# A nanobody against a WGR domain protein

The starting design is a nanobody that sits across the β-strands and an adjoining loop of a WGR domain-containing protein from Candidatus Accumulibacter.

Target: MRVRWETSTRYYEVRLMRDLLQDWVLVVSRGGKTSRLGALRTLFVSSEEEGMKMIEALEKVRTRRGYVRVPV

Starting nanobody: QVKLEESGGGLVQAGGSLRLSCAASGRTFSIVSMGWFRQTPGKERELVAAIYMNVPRTHYADSVKGRFTISRDNAKSTVYLQMNSLKPEDTAVYYCAAQVFSSDDNYWGPGTQVTVSS

Here is the predicted structure of the unmutated complex.
């Protein structure tokens, strides 16, 4: 599952995926849309359901900060 | 995208040691994790060890715990597998694998043969 939010200049994208160990992880990719220096962050989650709840919480924060959800 | 190249395989006597290397090139900044798998004829690839590039987390198969150590050098985009106290059962083709943010599929190296003689 992938979700992406943007402002006019920045992006914030998350991917809920299984790692090499078959454990659930939420990987965050963020940065400026014209920059090649984005950042990756890995968050470990106990289940797909917990990962989905975390995505919902991220969407609330992104919306408050002026991001809009875009197609991936 | 990402290209993986393994080295360090070979023939070694039981009780000996080998050190495998896997160098990544291309869009290496998108690599989330890397690992080593091994395969014998007629069997599926099995995970041996894995390491995350951006957090201090590793994993080992039970069969290699205490004998093998995975490590990374982020400046070189390279991971290593130190294999000690080798047993004939460790004989296999060892493959390097990488997960990247932008792909649903893992990236794989061509593999390197490790043969442990008794």
């Amino acid at each position: 599952m992938r979700v992406r939010w943007e402002t006019s200049t920045r992006y914030y994208e998350v991917r809920l995926m299984r790692d090499l160990l078959q454990d659930w992880v939420l990987v965050v990719s963020r940065g400026g849309k014209t920059s090649r220096l984005g950042a990756l962050r890995t968050l470990f989650v106990s289940s797909e359901e917990e990962g989905m709840k975390m995505i919902e919480a991220l969407e609330k924060v992104r919306t408050r900060r002026g991001y809009v959800r875009v197609p991936v | 995208q990402v290209k993986l190249e393994e080295s360090g395989g070979g023939l070694v006597q039981a009780g000996g040691s080998l050190r495998l290397s896997c160098a990544a090139s291309g869009r290496t900044f998108s690599i989330v994790s890397m690992g080593w798998f091994r395969q014998t004829p007629g069997k599926e690839r099995e995970l041996v060890a894995a390491i995350y590039m951006n957090v201090p987390r590793t994993h080992y198969a039970d069969s290699v715990k205490g004998r093998f150590t995975i490590s990374r050098d982020n400046a070189k985009s390279t991971v290593y597998l130190q294999m000690n106290s080798l047993k004939p059962e460790d004989t296999a083709v060892y493959y390097c694998a990488a997960q990247v943010f932008s792909s649903d599929d893992n990236y794989w190296g061509p593999g390197t043969q490790v043969t442990v003689s008794s």

CDR3 runs along the target strand carrying Arg15, CDR2 covers target Asp19, Thr42 and Phe44, and framework residues meet the target's loop leucines, Leu20 and Leu21. Numbering is sequential along each chain, not an antibody scheme.

All structures and outcomes here are computed predictions, untested by experiment. Substitutions are always in the nanobody, and each mutant is built on and compared with the reference, the best design so far.

## The CDR2 face

The first mutant combines Ala50Val and Val55Ile. Ala50 grazes the target's loop leucines, and Val55 rests on target Phe44. The predicted call is no real difference. Val50 meets both leucines more fully and Ile55 adds target Thr42, but the extra contact brings no evident benefit, and neither is kept.

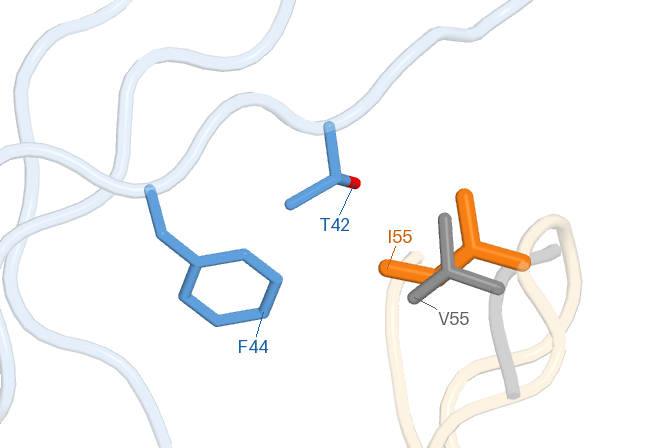
Val55Ile beside target Thr42 and Phe44, with the old side chain gray, the new one orange and target residues blue. These views use one predicted model apiece and draw its polar contacts as dashes; the discussion ignores those that don't recur across predictions.

His59Tyr replaces a ring lying against target Leu21. In silico, it should leave affinity about the same. Tyrosine covers the same leucine, suggesting that either ring serves, and His59 stays.

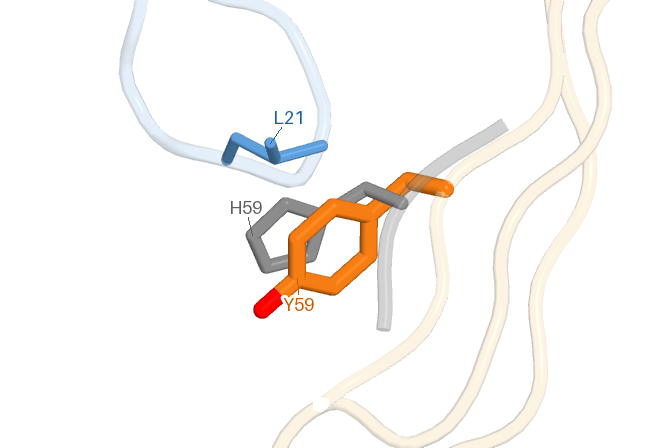
His59Tyr beside target Leu21.

## The strands around Arg15 and Val27

Phe101Leu alters a residue that spans target Glu13, Val14, Arg15, Val27, Ser29 and Leu40. Once it is introduced, the modelled interaction weakens. Leucine keeps the backbone hydrogen bond to Arg15 but contacts only Arg15 and Val27, probably because it lacks the ring's breadth. Phe101 stays.

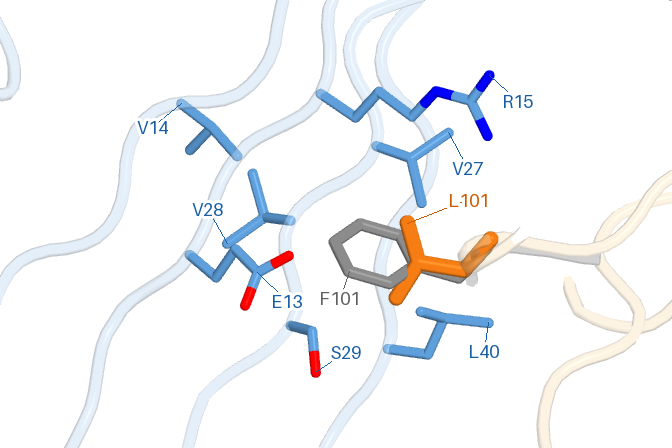
Phe101Leu among target Glu13, Arg15, Val27, Ser29 and Leu40.

Next come Val32Ile and Ser102Tyr. Val32 leans on target Val27, while Ser102 skims target Arg2 and Arg15. The computed call is better, and this becomes the reference. Ile32 now reaches target Met17 too, whereas Tyr102 makes only glancing contacts. Fuller hydrophobic packing is a plausible reason, though neither substitution is tested alone.

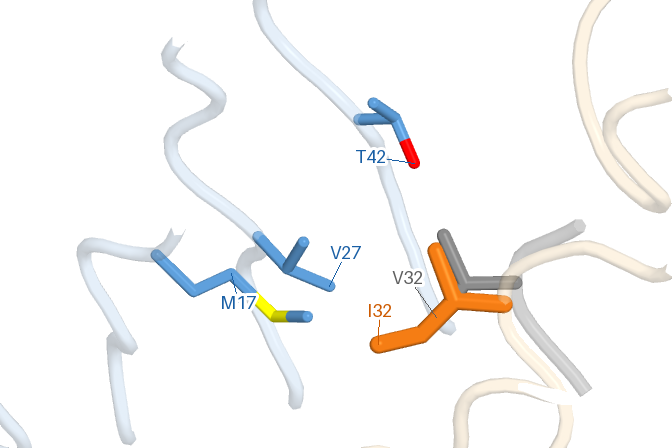
Val32Ile with target Met17, Val27 and Thr42.

## The Asp19 patch and the CDR3 edge

Ala50Arg and Tyr52His change the alanine near the target's loop leucines and a tyrosine that hydrogen-bonds to target Asp19 while lying against Thr42 and Phe44. In silico, the pair should lower affinity sharply, and it is dropped. The nanobody cannot be placed reliably, so there are no new contacts to read. Crowding by arginine or loss of the tyrosine could be responsible.

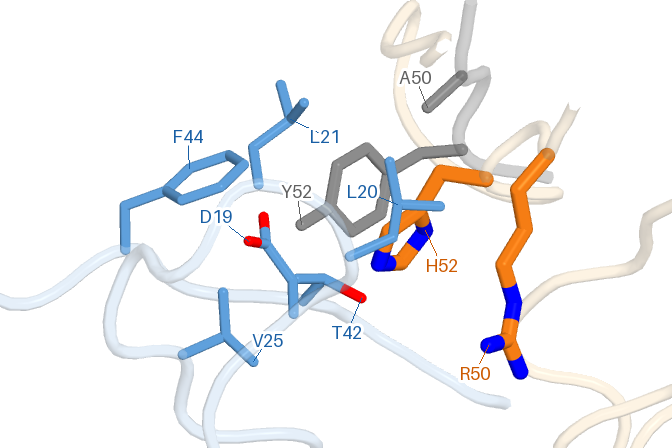
Tyr52His and Ala50Arg with target Asp19, Leu20, Leu21, Thr42 and Phe44.

Val100Thr changes a residue whose backbone hydrogen-bonds to target Arg15. With threonine in place, the predicted interaction persists essentially unaltered. The bond survives, as one might expect of a main-chain contact when the side chains are so similar in shape. The reference keeps valine.

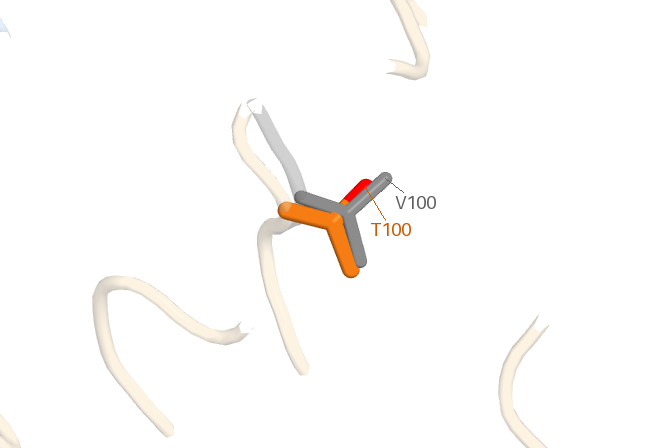
Val100Thr, with no target residue close enough to be drawn.

Tyr52Phe is paired with Phe101Leu, changing both the partner of target Asp19 and the ring over the strands. The predicted call is far worse, and neither is kept. Phe52 retains the packing without the hydrogen bond, Leu101 again covers less, and binder Gln99 loses target Met17. The drop exceeds that for Phe101Leu alone, hinting that the hydroxyl matters, although the reference has since changed.

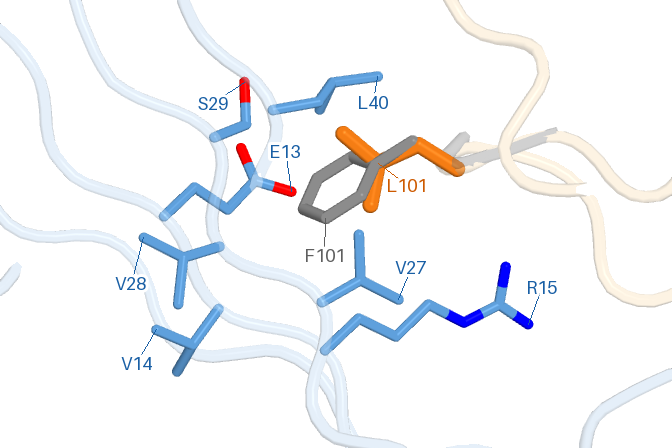
Phe101Leu in the double mutant, with target Glu13, Arg15, Val27, Ser29 and Leu40.

## CDR1 and its CDR3 neighbours

Ser30Thr and Gly35Glu alter residues that only brush target Leu40 and Leu20, respectively. Once they are introduced, the modelled interaction weakens greatly, and the reference stands. Thr30 remains peripheral, while Glu35 presses on Leu20. Binder Leu47 loses target Leu21, and Gln99 loses both target Met17 and its hydrogen bond to the Arg18 backbone. A side chain at position 35 may disturb how the loop seats.

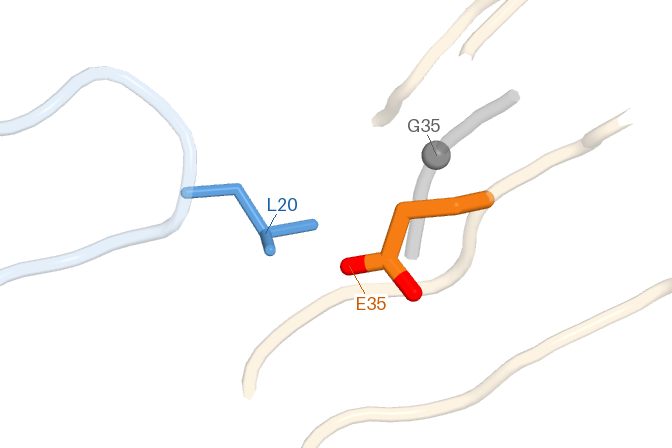
Gly35Glu beside target Leu20.

Ile31Pro and Gly35Leu likewise replace light contacts with target Leu40 and Leu20. In silico, they should lower affinity steeply, so both are discarded. Pro31 stays marginal. Leu35 meets Leu20 and other loop contacts appear, yet Gln99 suffers the same losses and Tyr52 no longer lies against target Asp19. Similar disruption from charged and hydrophobic residues points to bulk at position 35, though each comes with a second substitution.

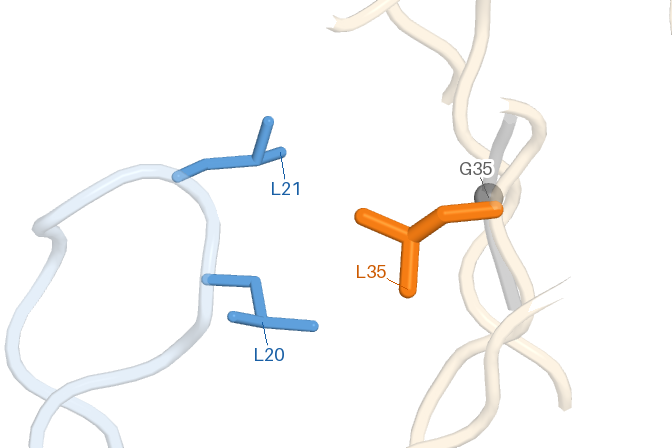
Gly35Leu beside target Leu20 and Leu21.

Ile32Ala and Asp104Phe change the residue against target Met17 and Val27 and the salt-bridge partner of target Arg15. The computed call is far worse, and the pair is dropped. No trustworthy binding arrangement emerges. Alanine offers less hydrophobic surface and phenylalanine cannot form a salt bridge, so either could contribute.

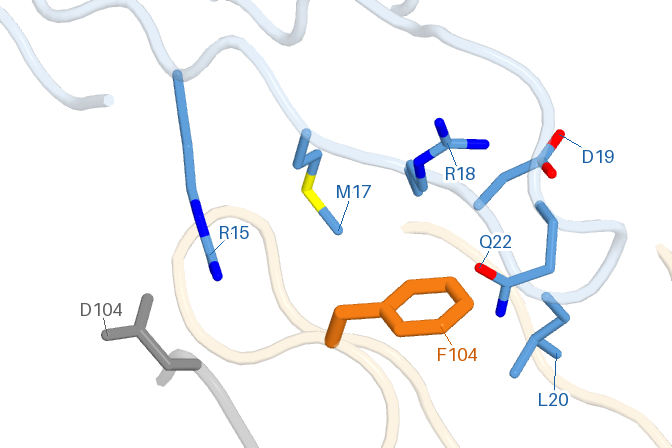
Asp104Phe laid onto the earlier design's pose, near target Arg15, Met17, Arg18 and Leu20.

Phe29Trp and Phe101Tyr modify one ring at the fringe of target Leu40 and another spread across the strands. With both introduced, the predicted interaction becomes much weaker, and the phenylalanines stay. Trp29 remains marginal. Tyr101 gains a hydrogen bond to target Glu13 but loses Val14, and binder Val100 loses its backbone bond to target Arg15. The hydroxyl may shift CDR3, though the tryptophan cannot be excluded.

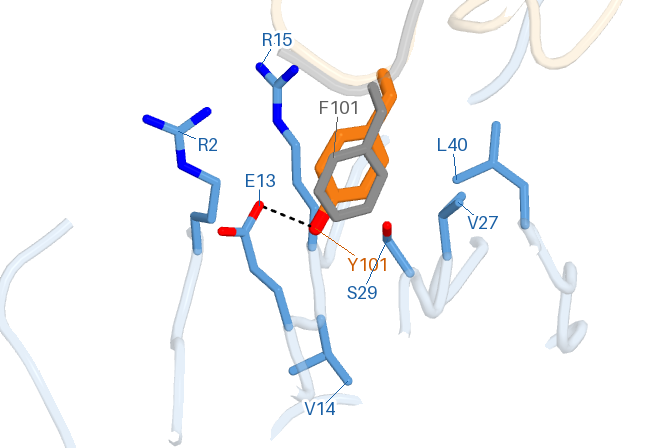
Phe101Tyr among target Glu13, Val14, Arg15, Val27 and Leu40.

## Around the Leu20 and Leu21 loop

Ser33Ile replaces a small polar residue just within reach of target Leu20. In silico, it should raise affinity, and it joins the reference. Ile33 engages both loop leucines, and binder Ala50 and Tyr52 now close against Leu21. A branched hydrophobic side chain probably completes a nonpolar cradle for the loop.

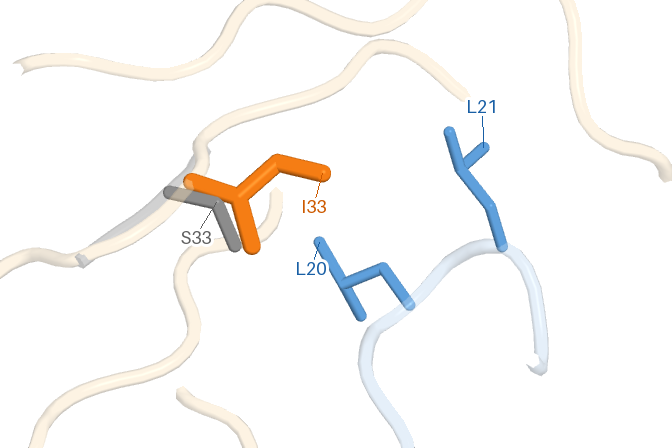
Ser33Ile with target Leu20 and Leu21.

Gln99Glu comes with Asn106Leu. Gln99 contacts target Met17, Asp19 and Leu20 and hydrogen-bonds to the Arg18 and Leu20 backbone, while Asn106 hardly reaches Leu20. The predicted call is better, and both are carried forward. Leu106 settles against Leu20, Ile33 gains target Asp19, and Tyr52 adds a hydrogen bond to target Asp23, although Leu47 loses target Leu21. Glu99 gives up the Arg18 bond and puts a like charge near Asp19. The gains may outweigh these costs, but the two substitutions cannot be separated.

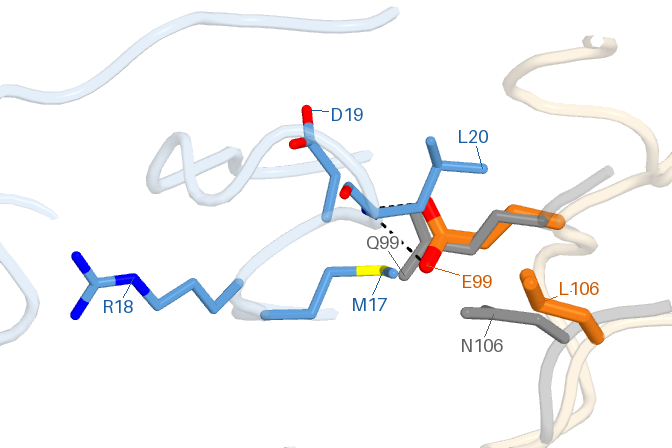
Gln99Glu and Asn106Leu with target Met17, Arg18, Asp19 and Leu20.

Ile32Leu and Tyr52Glu alter the contact with target Met17 and Val27 and the tyrosine now bonded to target Asp19 and Asp23. Once they are introduced, the modelled interaction weakens severely, and neither is kept. Leu32 has the same partners, but Glu52 loses the tyrosine's bonds and packing and sits near Asp19. Lost contact and charge repulsion are the likely causes.

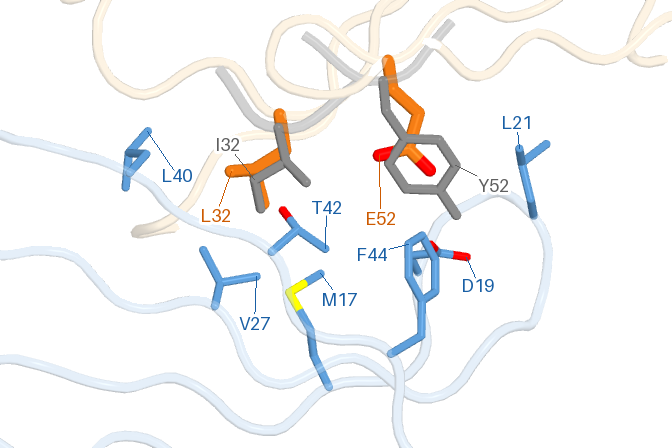
Tyr52Glu and Ile32Leu with target Met17, Asp19, Val27, Thr42 and Phe44.

Ile33Ala and Ser103Ala trim a residue against target Asp19 and Leu20 and one bonded through its backbone to target Arg15. In silico, they should lower affinity greatly, so the reference holds. Ala103 keeps its bond, whereas Ala33 scarcely reaches Leu20 and Tyr52 loses target Asp23. Given the earlier serine, too little bulk at position 33 seems the likelier explanation.

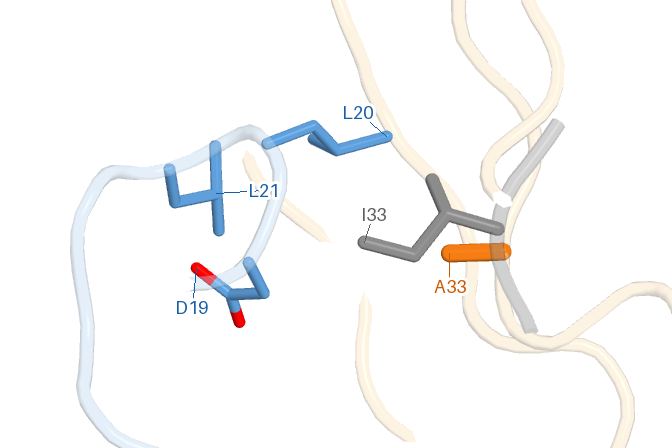
Ile33Ala with target Asp19, Leu20 and Leu21.

Tyr52Val replaces the side chain that bonds to target Asp19 and Asp23 and contacts Leu21, Thr42 and Phe44. The computed call is worse, and tyrosine stays. Val52 merely grazes Leu21, apparently too short to span this patch. New loop contacts from binder Phe37 and Arg57 do not compensate.

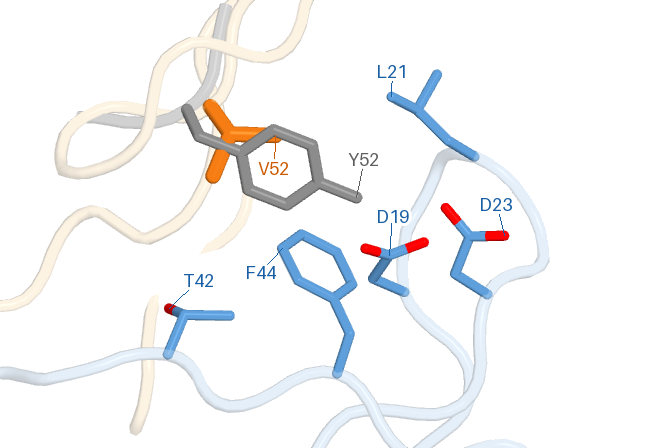
Tyr52Val with target Asp19, Leu21, Asp23, Thr42 and Phe44.

## The whole interface

The best design carries Val32Ile, Ser33Ile, Gln99Glu, Ser102Tyr and Asn106Leu. It is predicted to be far better than the start, with a confidently modelled interface.

Final nanobody: QVKLEESGGGLVQAGGSLRLSCAASGRTFSIIIMGWFRQTPGKERELVAAIYMNVPRTHYADSVKGRFTISRDNAKSTVYLQMNSLKPEDTAVYYCAAEVFYSDDLYWGPGTQVTVSS

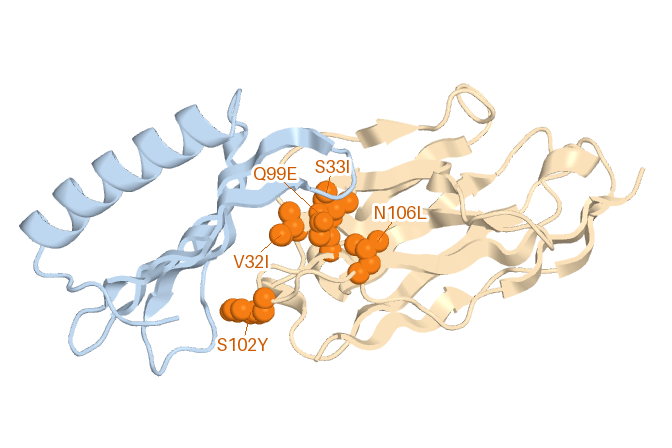
The final complex, with the target pale blue, the binder pale orange and side chains that differ from the start as orange spheres.

The predictions favor two aromatic anchors on the binder: Phe101 across the strands, and Tyr52 with its hydroxyl toward target Asp19 and Asp23. They also favor aliphatic side chains around target Met17, Leu20 and Val27, most clearly Ile33, with Ile32 and Leu106 supported only in paired substitutions. Target Arg15 is held by the backbone of binder positions 100, 101 and 103 and a salt bridge from Asp104, while binder Arg57 pairs with target Asp23.

Conservative changes at binder positions 50, 55, 59 and 100 appear tolerated. The predictions argue against shrinking either anchor and, on the less direct evidence of double mutants, against an acid at 52, tyrosine at 101, alanine at 32 or 33, or a bulky replacement for Gly35.